Researcher: The target is a PBP domain-containing protein from Acidobacteriota: MACSSRRPSPSKDAMARPATFCLRFAMAVITLAGATLSFAQTAQDVAVIVHPKNTVDNLTMADLAKIFRGERQYWRSNLPVLVLLRSSGSHEREVLLRNVFHMTESEYKQYWVSKIMRAEATSPPTDLYSNGMAKEGVASIPGSIACISAADLRPGVKVVRINGHLPGEPGYPLH

The starting design is a 63-residue minibinder: SEEEELENYLREVQYYLEKGDFDNANKYFLRYLKALERFGIEFDAKKLYSEFLKKVREYQARQ

Computed backbone of the complex, before any changes:
């Protein structure tokens, strides 16, 4: 009876219930937050898709940026590249702007205006209203490339590795 | 006929553009491009699809 109800400063018994409960609760919260973050990160992953007949299997982030900036205009097969972008405000657009372009929406629009004024492009990539439009375009046009949420992947398109990784794998960079 | 099939797809495209149903407009336009390929008609897929998407953007701005 004596010292078990007293609170010696370092005693685990006196603090065991509050500290153990808080530690278990904090660990459970951290575990739930970690699982939630991992699930949310997987749902946030943006896949890069190409036509099934396109032979590309992997792109570095640098290669991806060149393609989306209009600096690489042909596949090795000599098919013209057609970039299909999701519209402003979409998750897919924001991931590209943040991770590939390192630009705001305004800076991105100015980039294309400048490129057109220098006669390095005739038009910017045209925005797509939905991931459904992007998937159908990529499935139908052999030189096309698009980015869609990995959660919206369906058969009929080819997913490209980025820096050697697929969506959902550790090290995948587009999220 | 080939001409009737192509005209039908473009008619569906126009119908869905006017309804603001851009998923279906896109679907029928891609069917139109596939029909051109099946019929042996040469076309620039990048150019035609880019022009279609520009029209979609114009209709989106009307919404």
């Amino acid at each position: 009876m004596a010292c078990s109800s007293r609170r010696p400063s370092p005693s685990k018994d006196a603090m065991a219930r509050p500290a153990t409960f808080c530690l278990r609760f904090a660990m459970a919260v951290i575990t739930l937050a970690g699982a939630t973050l991992s699930f949310a990160q997987t749902a946030q992953d943006v896949a890069v898709i190409v036509h099934p007949k396109n032979t590309v299997d992997n792109l570095t982030m640098a290669d991806l940026a060149k393609i989306f900036r209009g600096e690489r205009q042909y596949w090795r097969s000599n098919l013209p590249v057609l970039v299909l972008l999701r519209s402003s405000g979409s998750h897919e657009r924001e991931v590209l702007l943040r991770n590939v372009f390192h630009m705001t929406e305004s800076e991105y629009k100015q980039y294309w205006v400048s490129k057109i004024m220098r006669a390095e492009a005739t038009s910017p990539p045209t925005d797509l209203y939905s991931n459904g439009m992007a998937k159908e375009g990529v499935a139908s046009i052999p030189g096309s490339i698009a980015c869609i949420s990995a959660a919206d992947l369906r058969p009929g398109v080819k997913v490209v590795r980025i820096n050697g990784h697929l969506p959902g794998e550790p090290g995948y960079p587009l999220h | 006929s080939e001409e009737e099939e192509l005209e039908n797809y473009l008619r569906e495209v126009q119908y869905y553009l006017e309804k603001g149903d851009f998923d279906n407009a896109n679907k029928y336009f891609l069917r139109y491009l596939k029909a051109l390929e099946r019929f042996g008609i040469e076309f620039d897929a990048k150019k035609l699809y880019s022009e279609f998407l520009k029209k979609v953007r114009e209709y989106q701005a009307r919404q």

Where do they meet?

Modeller: Every structure and outcome here is a computer prediction, with nothing measured in a lab. On the binder's second helix, Asp23 hydrogen-bonds to target Ser130, Asn26 rests on target Met133, and Leu30 lies against target Glu136, Gly137, Ser140 and Ile141.

On its third helix, Lys46 hydrogen-bonds to the backbone of target Val81 and leans on Leu82. Binder Tyr49 covers target Leu84, Gly137 and Ile141, binder Leu53 meets target Thr126 and Leu128, and binder Gln60 reaches target Tyr129.

Researcher: What does the binder swap p.Asn26Ser do to the contact with target Met133?

Modeller: This variant underperforms the start by a wide margin in silico, and has no reliable placement on the target. Serine may be too short to preserve the contact.

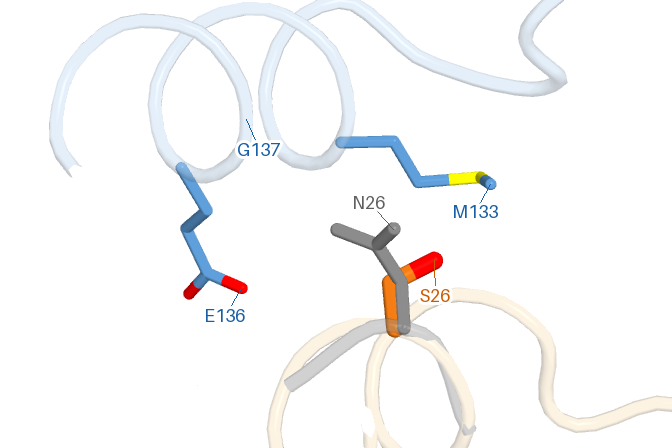
Binder p.Asn26Ser, overlaid on the earlier pose near target Met133, with the old side chain gray, the new orange and target residues blue. Only one of the repeated predictions is pictured each time, with dashes for its possible hydrogen bonds; the text goes by what most predictions agree on, which may be fewer bonds.

Researcher: What about p.Phe22Trp with p.Arg57Leu? Phe22, on helix two, grazes target Tyr129 and Met133, while Arg57, on helix three, brushes target Thr126.

Modeller: The pair underperforms badly in silico, and no convincing complex forms. A larger ring could crowd the interface, or the lost charge could matter, but the effects can't be separated.

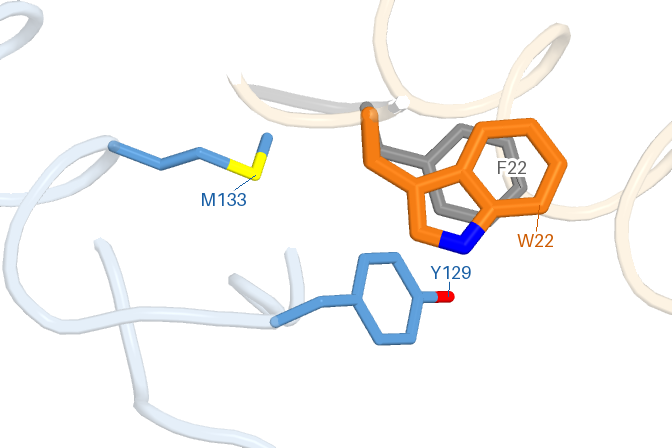
Binder p.Phe22Trp beside target Tyr129 and Met133.

Researcher: And p.Leu48Glu, at a third-helix position with no lasting target contact?

Modeller: It outperforms the start in silico and becomes the best design so far. Glu48 has no lasting contact either, though binder Ala45 now settles against target Ile141. Glutamate may suit an exposed position better than leucine, but its own contacts don't explain the gain.

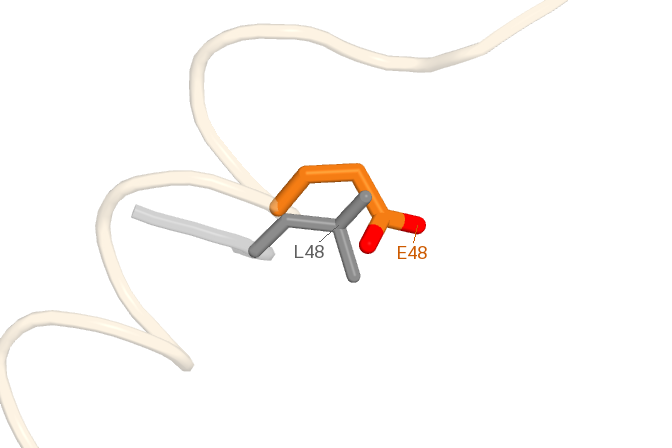
Binder p.Leu48Glu, with no target residue near enough to draw.

Researcher: Building on that, how do p.Arg57Phe and p.Gln60Ile fare? Arg57 now skims target Pro124 and Pro125, and Gln60 both touches and hydrogen-bonds to target Tyr129.

Modeller: Together they greatly underperform the best design so far in silico, leaving the binder's position uncertain. Isoleucine's side chain cannot make that hydrogen bond, although the new aromatic ring could equally be responsible.

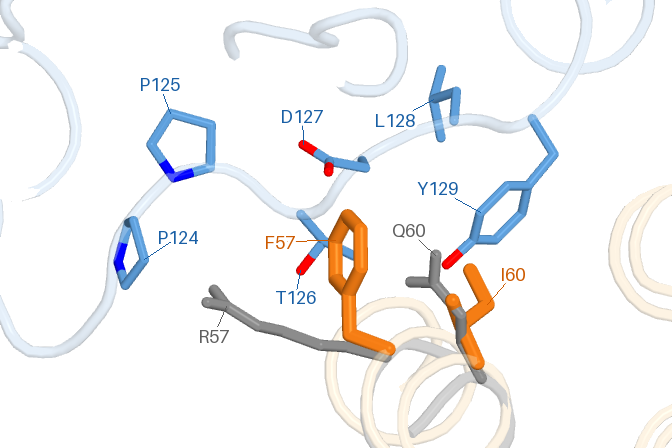
Binder p.Arg57Phe and p.Gln60Ile, overlaid on the earlier pose along target Pro124 to Tyr129.

Researcher: Binder Tyr49 sits against target Leu82, Leu84, Gly137 and Ile141. What happens with p.Tyr49Phe?

Modeller: In silico it underperforms severely, with no dependable docking. Only the hydroxyl is removed, so that group seems important even on this hydrophobic patch. The contacts show no hydrogen bond to explain why.

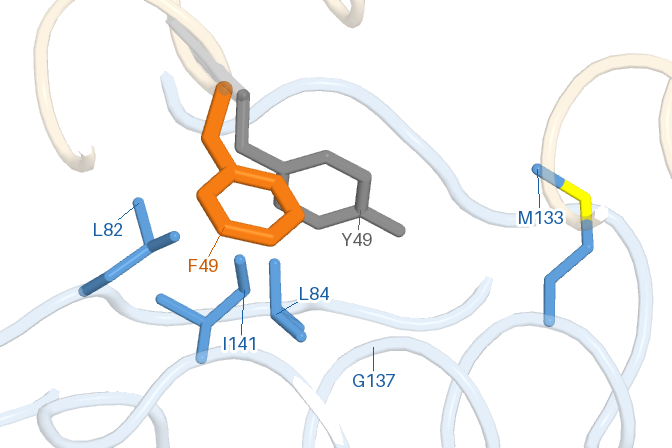
Binder p.Tyr49Phe, overlaid on the earlier pose near target Leu82, Leu84, Gly137 and Ile141.

Researcher: A turn further along, what does p.Leu53Met do where leucine meets target Thr126 and Leu128?

Modeller: It comes out about level in silico, so leucine stays. Methionine keeps those neighbours and adds target Tyr129 as the binder shifts. Binder Leu30 gains target Gly137, binder Lys34 gains target Ser140, and binder Lys46 moves its hydrogen bond from the backbone of target Val81 to that of Ser123. Meanwhile, binder Ala45 and Tyr49 lose target Ile141 and Gly137, respectively. The gains and losses plausibly cancel.

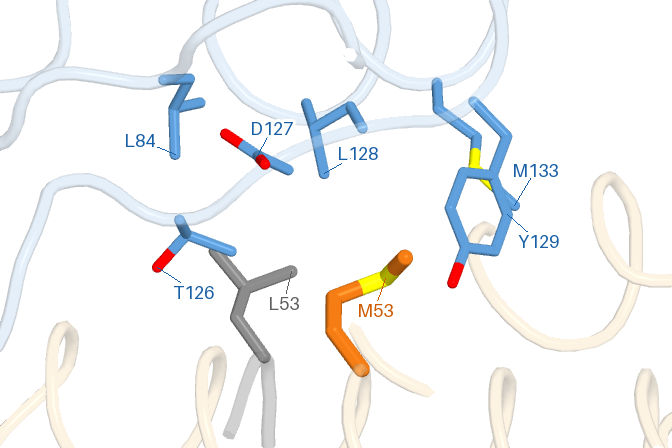
Binder p.Leu53Met among target Thr126, Leu128 and Tyr129.

Researcher: Ser50, on the same helix, only just reaches target Leu82. How does p.Ser50Ile do?

Modeller: This variant outperforms the best design so far in silico and is carried forward. Ile50 nestles against target Leu82, probably because a larger hydrophobic side chain covers leucine better than a small polar one.

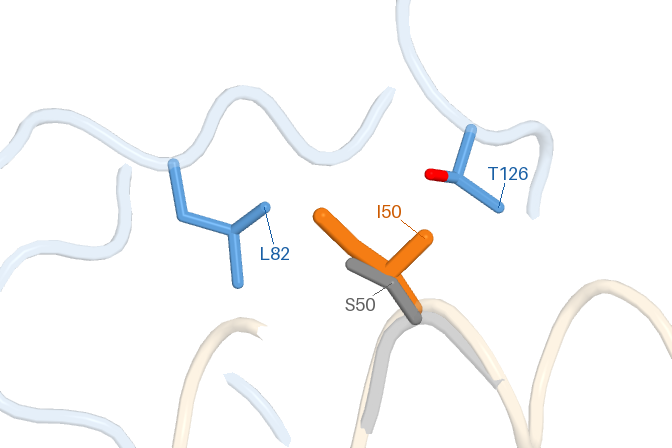
Binder p.Ser50Ile near target Leu82 and Thr126, with the old binder overlaid on the new pose.

Researcher: Binder Asn26 now hydrogen-bonds to the backbone of target Met133 as well as resting on that residue. What about p.Asn26Met?

Modeller: It underperforms heavily in silico, and no trustworthy arrangement emerges. Methionine offers hydrophobic surface but lacks the amide, so the missing hydrogen bond is a likely cause.

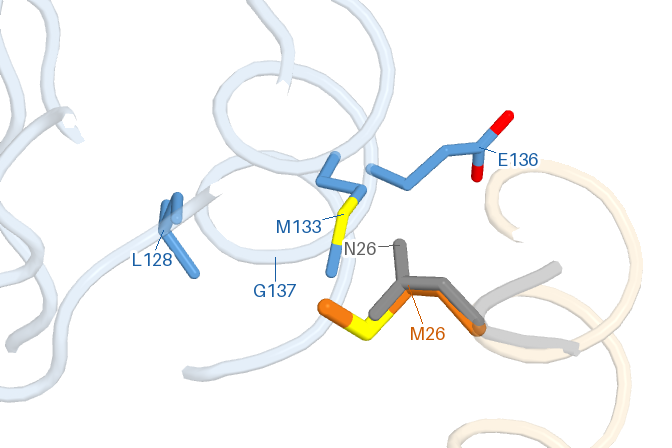
Binder p.Asn26Met near target Leu128, Met133, Glu136 and Gly137.

Researcher: Take p.Tyr15Lys with p.Lys46Asp. Tyr15, on helix one, has no persistent target contact, while Lys46 bonds to the backbone of target Val81 and lies along Leu82.

Modeller: That combination underperforms sharply in silico, without a credible pose. Aspartate is short and cannot donate a hydrogen bond as lysine does, which makes it the likelier cause, though this variant doesn't isolate it.

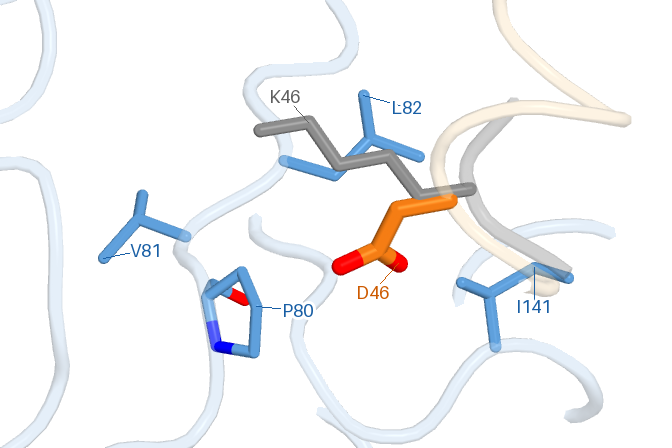
Binder p.Lys46Asp beside target Pro80, Val81 and Leu82.

Researcher: What follows from p.Asp23Ser, where aspartate hydrogen-bonds to target Ser130?

Modeller: The variant underperforms by a long way in silico. Ser23 merely brushes target Glu136, and a new hydrogen bond from binder Asn26 to that glutamate doesn't compensate. Aspartate's reach and charge probably suit the hydroxyl of target Ser130.

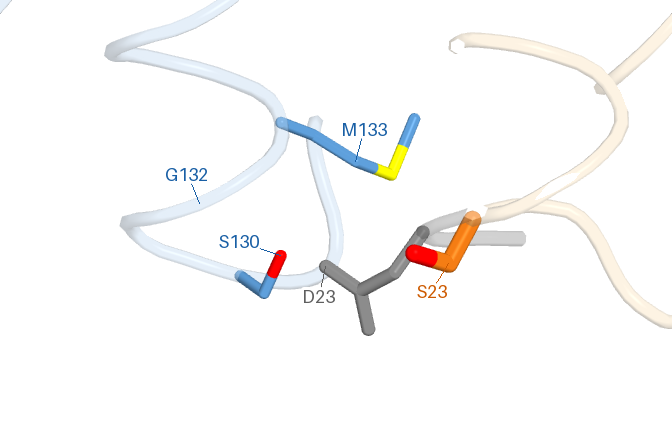
Binder p.Asp23Ser near target Ser130, Gly132 and Met133.

Researcher: Suppose p.Tyr15Lys comes with p.Gln60His. Tyr15 still lacks a regular partner, and Gln60 leans on target Tyr129.

Modeller: In silico this outperforms the best design so far, and both swaps are kept. Lys15 makes no persistent contact, while His60 stays against target Tyr129. Ring against ring may fit better, or lysine may suit the binder's surface, so neither gets sole credit. The result also adds to the suspicion on Asp46 earlier.

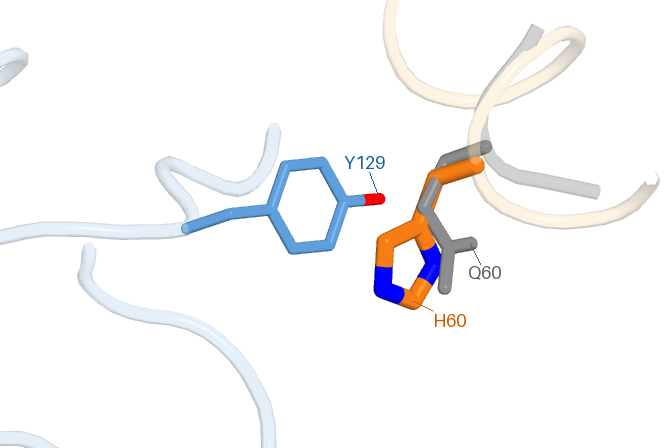
Binder p.Gln60His beside target Tyr129.

Researcher: How about p.Leu30Gln plus p.Leu53Ile? Leu30 covers target Glu136, Ser140 and Ile141, and Leu53 meets target Thr126 and Leu128.

Modeller: They underperform drastically in silico, with the docking unresolved. Glutamine may spoil a hydrophobic contact, or isoleucine's branch near the backbone may fit poorly. Either could account for it.

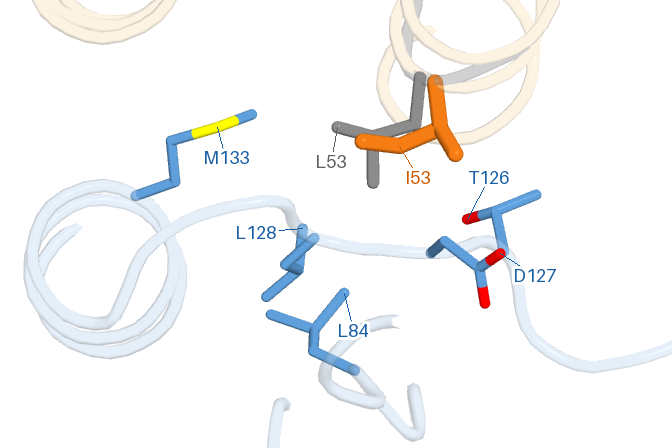
Binder p.Leu53Ile, overlaid on the earlier pose near target Leu84, Thr126 and Leu128.

Researcher: And p.Leu53Gln alone, facing the same target Thr126 and Leu128?

Modeller: It roughly matches the best design so far in silico and isn't adopted. Gln53 retains those contacts, although the binder shifts and its Tyr49 loses target Gly137. Since methionine is tolerated too, shape may matter more here than hydrophobicity.

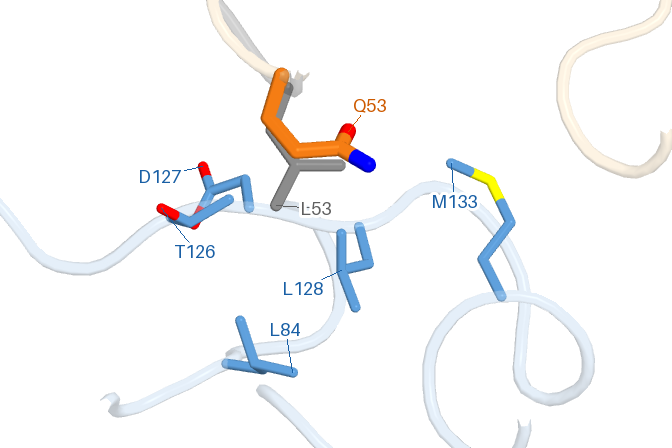
Binder p.Leu53Gln among target Leu84, Thr126 and Leu128.

Researcher: What do p.Asn26Leu and p.Lys46Leu do together? The old residues hydrogen-bond to the target backbone at Met133 and Val81, respectively.

Modeller: The result underperforms steeply in silico, and the binder can't be placed with any certainty. Leucine's side chain can replace neither bond, which is a plausible reason, but each swap's share is unknown.

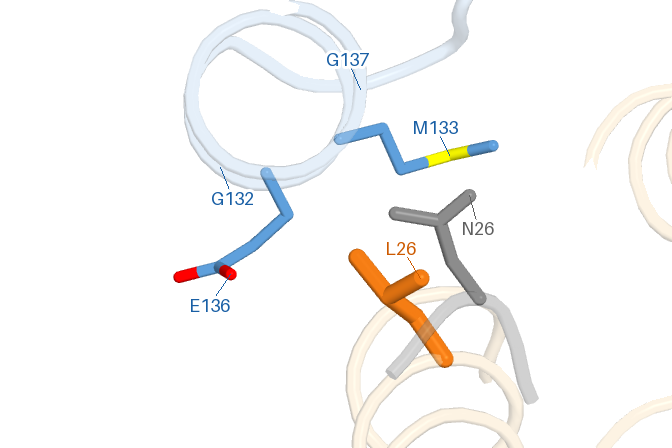
Binder p.Asn26Leu near target Gly132, Met133, Glu136 and Gly137.

Researcher: How does p.Leu53Phe compare with leucine against target Thr126 and Leu128?

Modeller: Phenylalanine greatly underperforms in silico, giving no reliable complex. Its rigid ring is probably too bulky for a space that accepts leucine, methionine and glutamine.

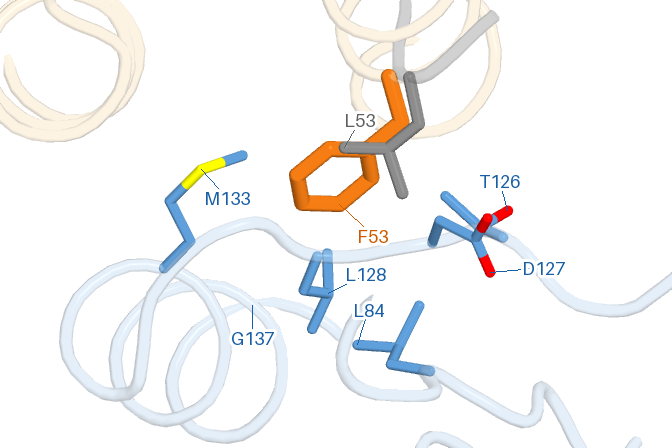
Binder p.Leu53Phe among target Leu84, Thr126, Leu128 and Met133.

Researcher: Consider p.Asn26Asp with p.His60Gln. Asn26 bonds to the backbone of target Met133, and His60 rests on target Tyr129.

Modeller: By a large margin, the pair underperforms in silico, and its pose is uncertain. Earlier designs dock with Gln60, so suspicion falls on Asp26, although it isn't isolated. Aspartate lacks the amide's hydrogen-bond donor and would bring negative charge near target Glu136.

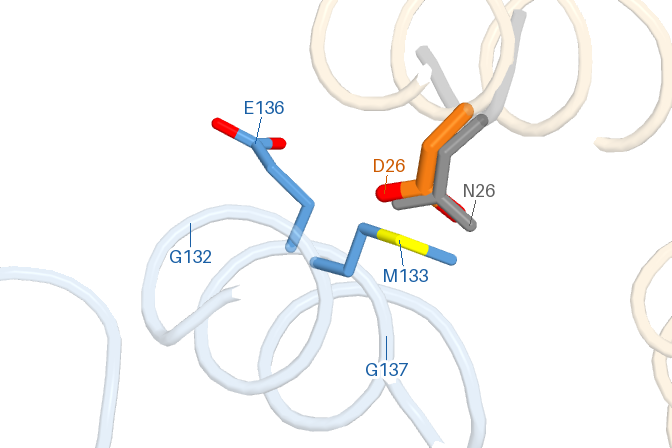
Binder p.Asn26Asp beside target Met133 and Glu136.

Researcher: What if p.Asn26Phe alone replaces that asparagine against target Met133?

Modeller: It underperforms strongly in silico. Phe26 lies against target Leu84, Thr126 and Leu128 in a shifted pose. Binder Phe22 loses target Met133, binder Leu30 loses target Ile141, and binder Lys46 loses its bond to target Val81. The ring seems to find another patch at the expense of the surrounding interface.

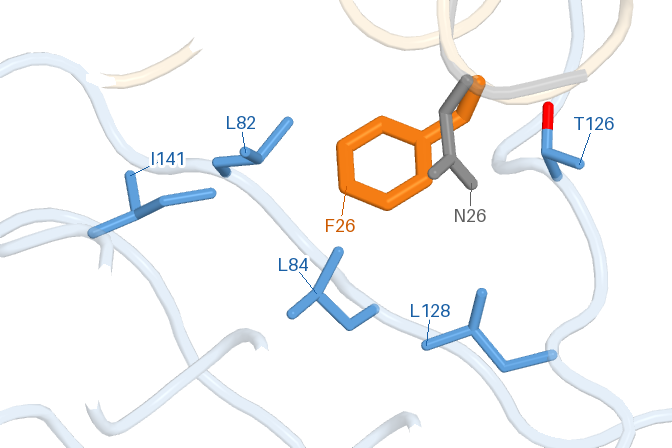
Binder p.Asn26Phe near target Leu84, Thr126 and Leu128, with the old binder overlaid on the new pose.

Researcher: Which design is best overall?

Modeller: The one carrying p.Tyr15Lys, p.Leu48Glu, p.Ser50Ile and p.Gln60His. It far outperforms the start in silico, with a confidently predicted interface. Its sequence is: SEEEELENYLREVQKYLEKGDFDNANKYFLRYLKALERFGIEFDAKKEYIEFLKKVREYHARQ

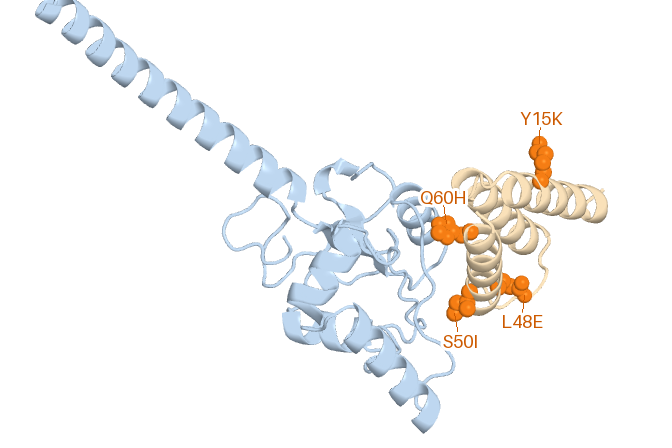
The final complex, with the target pale blue, the binder pale orange and side chains that differ from the start as orange spheres.

Researcher: So what does this target want from a binder?

Modeller: The predictions favor precise polar anchors: binder Asp23 for target Ser130, Asn26 for the target backbone at Met133, and probably Lys46 for the target backbone at Val81.

Around these they favor close packing. On helix two, Phe22 meets target Met133, and Leu30 meets target Glu136, Ser140 and Ile141. On helix three, Tyr49 covers target Leu84, Gly137 and Ile141, hydrophobic Ile50 covers target Leu82, and a medium-sized, flexible residue at 53 fits target Thr126 and Leu128. Binder Val56 and His60 rest on target Tyr129, while binder positions 15 and 48 accept charged residues outside the contact surface.

They disfavor replacing binder Asn26, shortening Asp23 to serine, removing the Tyr49 hydroxyl or putting a bulky ring at 53. Swaps at binder positions 22, 30, 46 and 57, and isoleucine at 60, also call for caution, though that evidence comes only from paired changes.